The target is a Sel1 repeat family protein from an unclassified Sphingomonas, or possibly one domain of it. Its sequence is: MHSGDEGLRWLDLGIRYSSGTDDTRIDLVEAHKWFNLAAMSGLDTAQEWRSEIATDMTARQIAQAQKAARAFVAMGARVN

The site spans helices and adjoining loops, with a mixture of acidic, small polar and hydrophobic side chains. The binder is a 118-residue nanobody that starts as: EVQLVESGGGLVQPGGSLRLSCAASGYTFSIAFMGWYRQAPGKGREFVAAISRRGTISYADSVKGRFTISRDNSKNTVYLQMNSLRAEDTAVYYCAARLSGPDGETYWGQGTQVTVSS

In silico complex, binder last:
Amino acid sequence: MHSGDEGLRWLDLGIRYSSGTDDTRIDLVEAHKWFNLAAMSGLDTAQEWRSEIATDMTARQIAQAQKAARAFVAMGARVN
Amino acid sequence: EVQLVESGGGLVQPGGSLRLSCAASGYTFSIAFMGWYRQAPGKGREFVAAISRRGTISYADSVKGRFTISRDNSKNTVYLQMNSLRAEDTAVYYCAARLSGPDGETYWGQGTQVTVSS
């Protein structure tokens, strides 16, 4: 299943949080979460970005990001 | 201290092309990624393109197919080839580089003006 508009938006969010902008401060936990979600939608590029930023994160940060991604999916399923 | 030097901006007609360059220097670390952002007057800074150390690339939807980011593997230099330029591409273009590490910071260049005008 694949990348629809949602996956591409999630990929963009991951990039935004990994570099920071006027509207978005650097937050690698958020970036990893959004790359996780984009990768789950089938975007191989998101998987590569996730791997890239993971080398800059602690294990606790990665676990936090994975938990946040699971929570996001759970909320979406509930709202259906 | 990390310094980013952008070059290549200028005035160009719609449909024209420009090539931006950004070189990173003054560091004792590795750079995790480099990228380009832009800011039009009165608007926030928006993502344009990024390339990672391993060559993973992403583009904003608004520039896909028109802009190409690349990196010189022998230097910490990134390029943005901008083709088929439109008036809405007018902005100050900023280079960004994020250092490796969990506490890595993003450094920004001073910006280079791109103006697309008939």

All binding outcomes here are judged from computed structures, and neither the structures nor the outcomes are measured. Numbering runs sequentially along each chain and follows no antibody scheme. Each variant is made from the best design so far, called the reference, and every change is in the binder.

Does A50E with R54M improve the fit to the target? Both lie in CDR2, where A50 rests against target W49, and R54 meets target E52 through packing, a salt bridge and a backbone hydrogen bond. No, predicted binding worsens, and no reliable pose emerges. Adding an acid and removing a positive charge may both be unwelcome near target E52, but their effects cannot be separated.

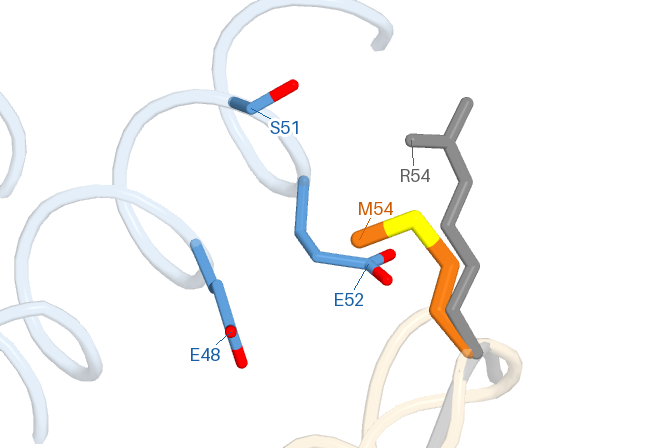
R54M is laid onto the earlier design's pose, with the old side chain gray, the new one orange, and target E48, S51 and E52 blue. Throughout, dashed lines are the polar contacts of just the one model drawn; the description keeps to bonds found in a majority of the models.

Is the T56S variant a tighter or a looser binder than the reference? In CDR2, T56 hydrogen-bonds to target E48 and packs against E48 and W49. Looser, by prediction, with no dependable placement on the target. Serine keeps the hydroxyl but lacks the methyl group, which suggests that nonpolar contact matters here.

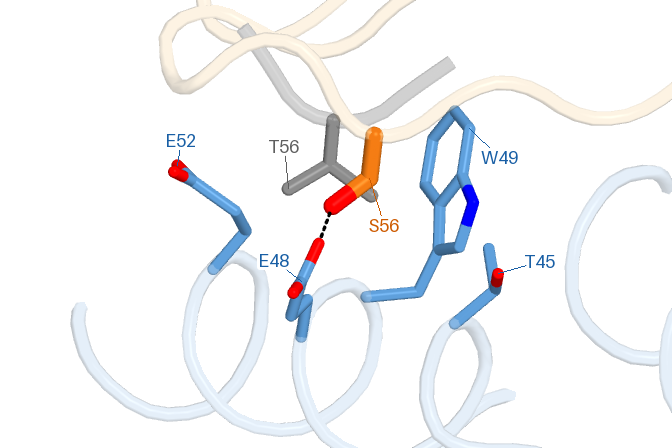
T56S is shown with target T45, E48, W49 and E52.

What is the expected outcome of F33W with I51Y? F33 in CDR1 lies against target S19 and W49, while I51 in CDR2 only grazes that tryptophan. Binding is likely impaired, and the pose is uncertain. Both replacements are larger, so crowding at either position is plausible.

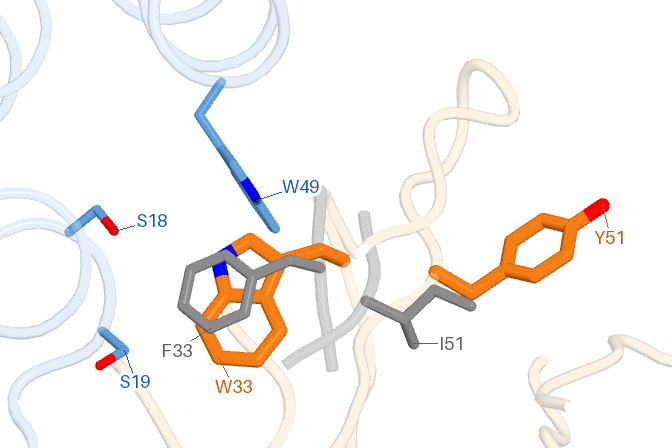
F33W and I51Y are shown with target S18, S19 and W49.

What does T106L do to binding? T106 in CDR3 hydrogen-bonds to the backbone of target S19. It weakens predicted binding, leaving no convincing pose. Leucine's side chain cannot form a hydrogen bond, so the change probably removes a useful link to the target.

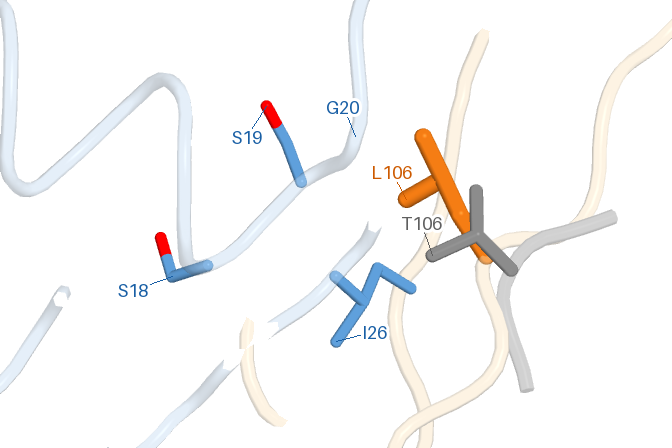
T106L is shown with target S18, S19, G20 and I26.

Does Y59R with R98E improve complementarity? Y59 in CDR2 has only marginal contact with target D12. R98 in CDR3 forms a salt bridge with target D56 and a hydrogen bond to the backbone of target S18. No, computed binding worsens, and the complex cannot be modelled with confidence. Putting an acid opposite target D56 is the likelier cause, although Y59R may contribute.

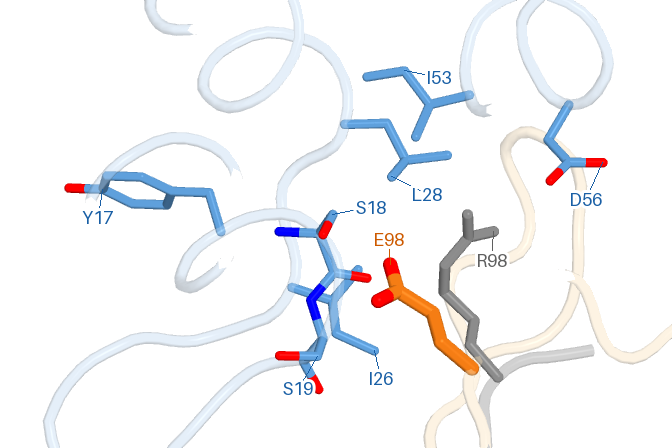
R98E is laid onto the earlier design's pose near target S18, I26, L28 and D56.

Does T56L with S58Y make a tighter or a looser binder? In CDR2, T56 packs against target E48 and W49 and hydrogen-bonds to the former, while S58 packs against target I15 and W49 and hydrogen-bonds to the latter. Tighter, the prediction says, and this variant replaces the starting design as the reference.

L56 now lies across target E48, W49 and E52, and Y58 reaches target L11 as well as I15 and W49. Both old hydrogen bonds disappear, as does the packing of binder A50 on target W49 and binder P102 on target D56. Broader coverage of the helices seems to outweigh these losses, though the gain belongs to the pair.

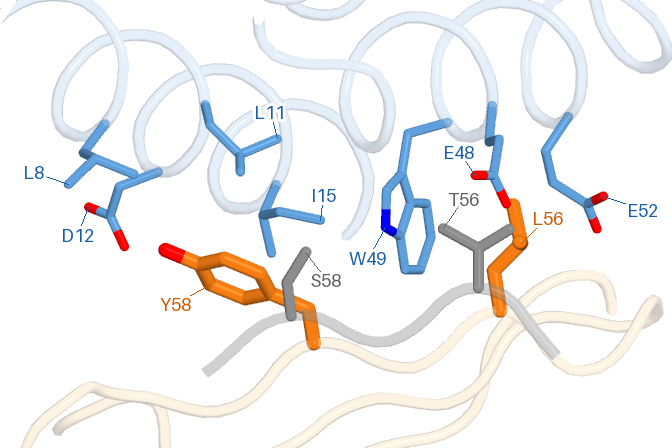
S58Y and T56L are shown with target L11, I15, E48, W49 and E52.

What should be expected of L56K with S100Y? L56 in CDR2 covers target E48, W49 and E52, and S100 in CDR3 just brushes target D56. Predicted binding is severely impaired, with no trustworthy pose. Lysine might seem suited to the nearby glutamates, but it may serve less well than leucine against the tryptophan. The added bulk of Y100 could also be responsible.

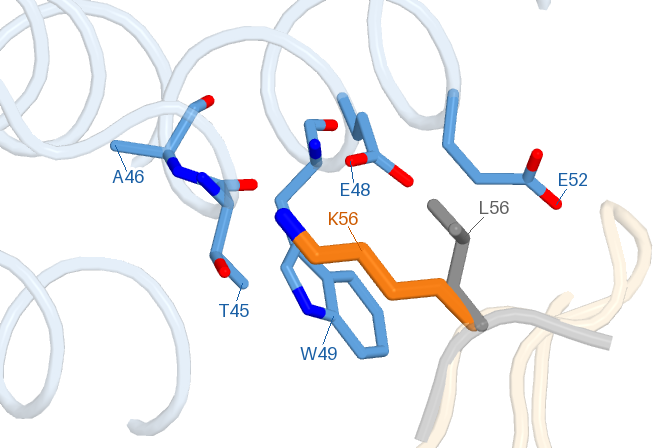
L56K is laid onto the earlier design's pose beside target E48, W49 and E52.

How does Y58V affect binding? Y58 in CDR2 contacts target L11, I15 and W49. It greatly weakens modelled binding, and the binder's position becomes uncertain. Hydrophobic character alone is apparently not enough: valine is probably too short to cover the surface that the tyrosine ring reaches.

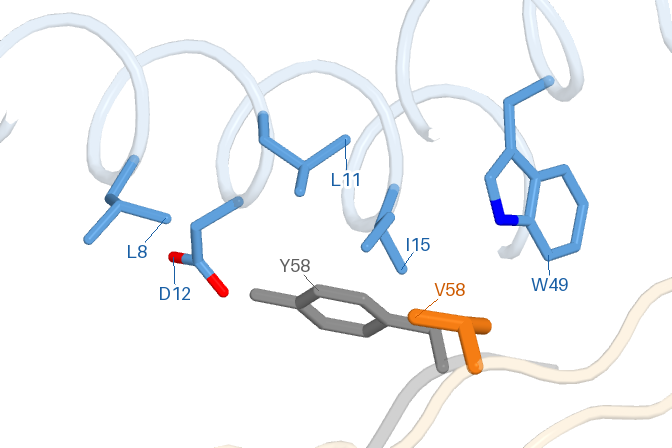
Y58V is shown with target L11, D12, I15 and W49.

Does T106Q improve the interface? T106 in CDR3 still hydrogen-bonds to the backbone of target S19. Yes, predicted binding improves, and the change is carried forward.

Q106 keeps that bond and also packs against target I26. Elsewhere, binder Y37 gains a hydrogen bond to the backbone of target S19, R98 packs against target L28, and P102 makes a backbone hydrogen bond to target Q61, while R45 loses its salt bridge to target D22. Glutamine appears to offer extra reach while keeping the polar group that leucine lacks.

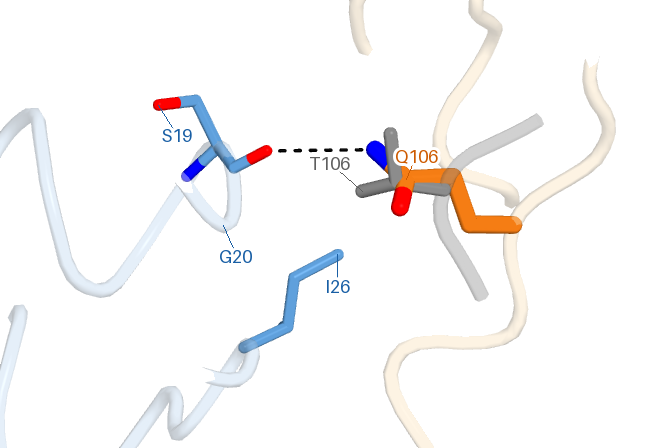
T106Q is shown with target S19, G20 and I26.

Is binding tighter or looser with Y58E and G104D? In the current reference, Y58 in CDR2 packs against target L11 and I15 and hydrogen-bonds to target D12, while G104 in CDR3 scarcely meets target I26. Much looser, by computation, and no clear pose results. Glutamate removes the ring and brings a negative charge near target D12, a plausible double penalty, although losing the flexible glycine may hurt too.

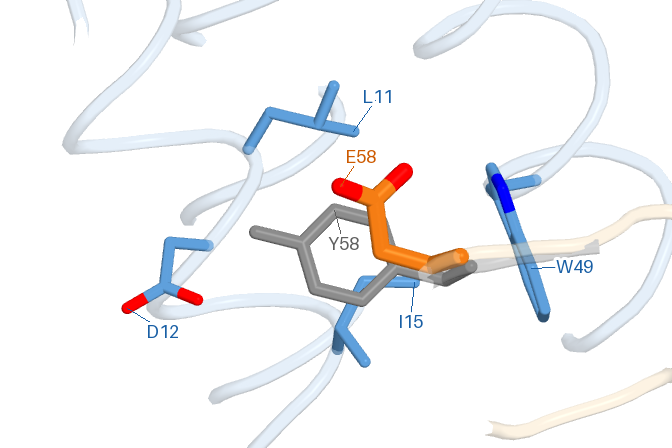
Y58E is shown with target L11, D12, I15 and W49.

What is the likely result of R53S? R53 in CDR2 makes a backbone hydrogen bond to target E52. Binding is expected to be impaired. S53 keeps only faint contact with that glutamate, and neighbouring binder R54 loses its own backbone bond to it, although R45 regains its salt bridge to target D22. The arginine may help hold CDR2 against this acidic helix, so even a backbone contact can depend on the side chain.

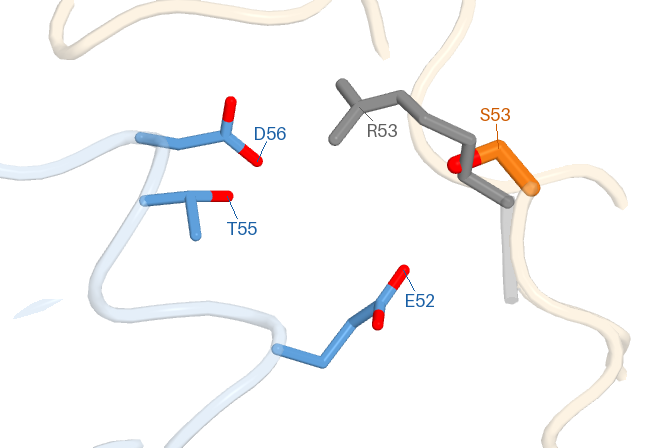
R53S is shown with target E52, T55 and D56.

What do R54N and L56W together do to binding? In CDR2, R54 packs against target E52 and bonds to it through the backbone, and L56 touches target E48, W49 and E52. They weaken predicted binding sharply.

N54 keeps the old contacts and adds a hydrogen bond to target E52, and W56 touches the same residues as leucine. Binder Y37 also gains packing on target G20, and R45 recovers its salt bridge to target D22. These contacts do not explain the decline.

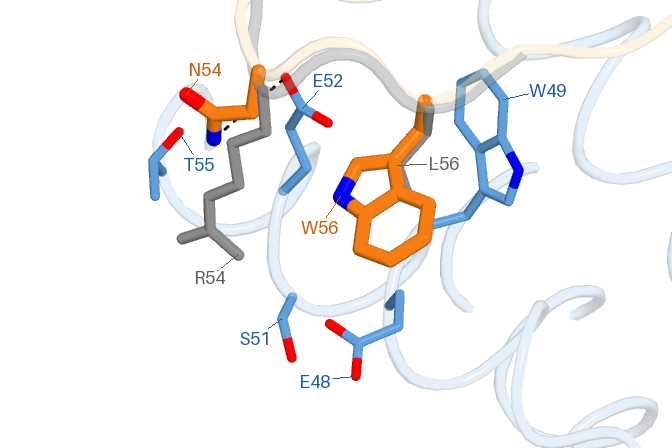
L56W and R54N are shown with target E48, W49, S51, E52 and T55.

Does F33L improve complementarity with the target? F33 in CDR1 sits against target S19 and W49. Yes, predicted binding improves greatly, and this variant becomes the reference. L33 touches the same residues, while binder R45 regains its salt bridge to target D22 and L56 stops packing on target E52. The contacts alone hardly account for so large a gain, but a smaller side chain may let the surfaces settle together more comfortably.

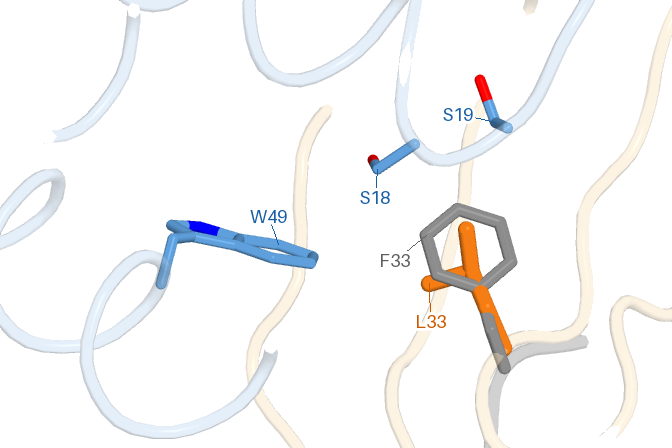
F33L is shown with target S18, S19 and W49.

Is the L56I variant tighter or looser than the reference? L56 in CDR2 now rests on target E48 and W49. Far looser, according to the prediction. Yet I56 keeps both contacts and adds target E52, which also gains packing from binder S52 and a salt bridge from R54, while binder Y58 gains packing on target W49. The added contacts leave the loss unexplained, though isoleucine's branch next to the backbone may fit less well.

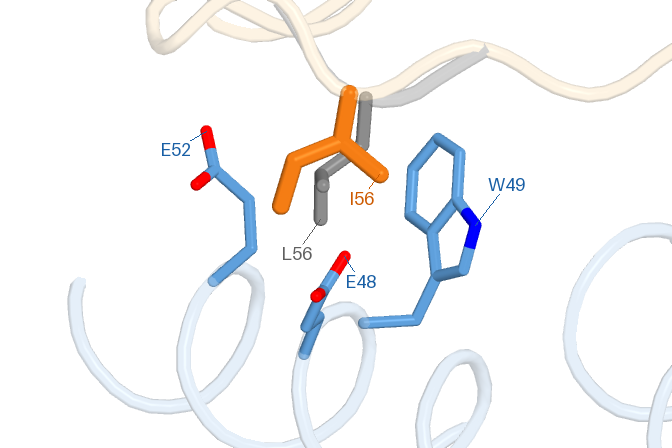
L56I is shown with target E48, W49 and E52.

What outcome is expected for L33I with G101P? L33 in CDR1 packs against target S19 and W49, and G101 in CDR3 makes a backbone hydrogen bond to target D56. Binding is likely impaired relative to the reference.

I33 keeps target W49 but trades S19 for S18, and P101 packs against target D56 without the hydrogen bond. Binder Y37 loses its packing and backbone bond with target S19, and R98 leaves target L28, although CDR2 gains contacts with target E52. Either proline's lack of a backbone NH or isoleucine's different shape could be at fault.

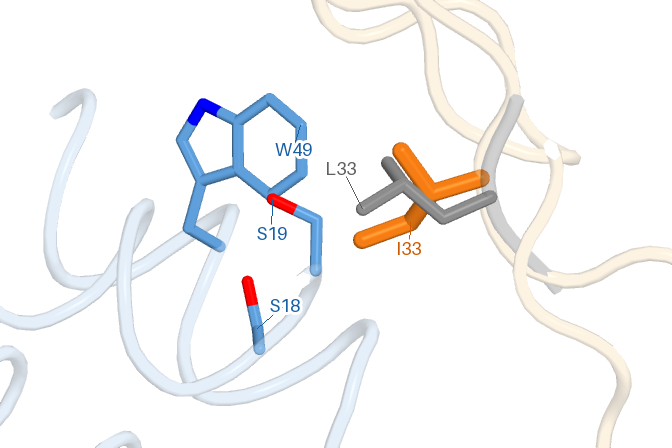
L33I is shown with target S18, S19 and W49.

What happens to binding with R54G and L56F? In CDR2, R54 has packing and a backbone hydrogen bond with target E52, and L56 contacts target E48 and W49. Modelled binding weakens. G54 keeps the bond but loses the packing, F56 spreads over target E48, W49 and E52, and binder R53 loses its backbone bond to target E52. A more flexible loop or an oversized ring could each account for this.

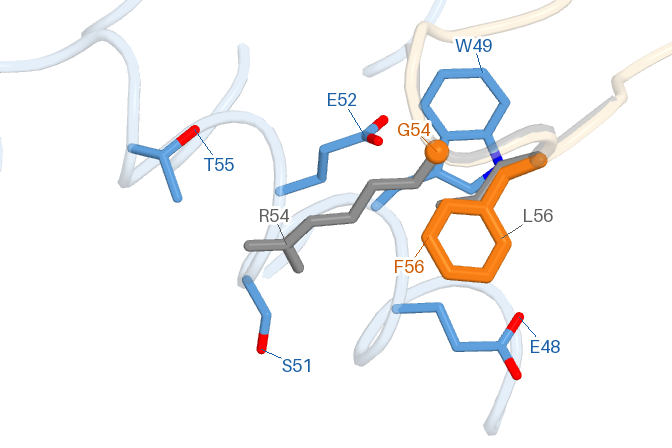
L56F and R54G are shown with target E48, W49, S51, E52 and T55.

Does G101I improve the fit? G101 in CDR3 hydrogen-bonds through its backbone to target D56. No, predicted binding worsens. I101 loses the bond and only skims target L28 and D56. Binder Y37 stops packing on target S19, while L56 picks up target E52. A bulky side chain probably keeps the loop from approaching as closely as glycine allows.

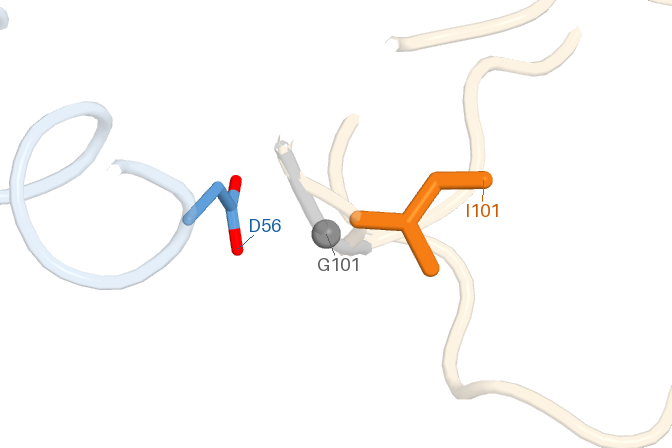
G101I is shown with target D56.

The best design overall carries F33L, T56L, S58Y and T106Q. Its interface is modelled with confidence, and its predicted binding is far better than that of the starting design. Its sequence is: EVQLVESGGGLVQPGGSLRLSCAASGYTFSIALMGWYRQAPGKGREFVAAISRRGLIYYADSVKGRFTISRDNSKNTVYLQMNSLRAEDTAVYYCAARLSGPDGEQYWGQGTQVTVSS

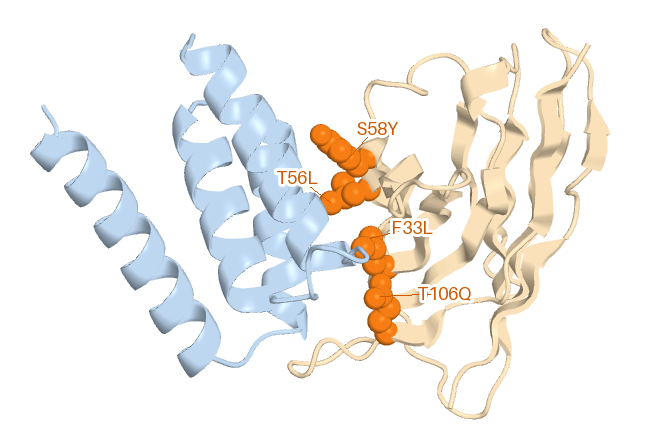
The final complex is shown with the target pale blue, the binder pale orange, and the side chains that differ from the start as orange spheres.

Around target W49, the predictions favor medium-sized hydrophobic side chains, specifically leucine at binder positions 33 and 56. Shape seems to matter as much as size, since phenylalanine at 33 and isoleucine at 56 each fare far worse. At binder position 58 they favor tyrosine, which covers target L11 and I15 and hydrogen-bonds to target D12.

On the acidic helix, the favored design keeps binder R53 and R98 for salt bridges to target D56, with G101 supplying a backbone hydrogen bond, while binder S52, R53 and R54 hold target E52. At binder position 106, glutamine links the backbone of target S19 with the side chain of target I26. The framework also takes part, though no variant tests it: Y37 bonds to target S19 and G20, R45 pairs with target D22, and F47 rests on target I15.

The single changes argue against serine at binder position 53, serine or isoleucine at 56, valine at 58, isoleucine at 101 and leucine at 106. With less certainty, the paired changes argue against new acids facing this acidic site and large rings at 33 or 56. Overall, the predictions favor well-fitted packing and preserved backbone hydrogen bonds over simply adding contacts.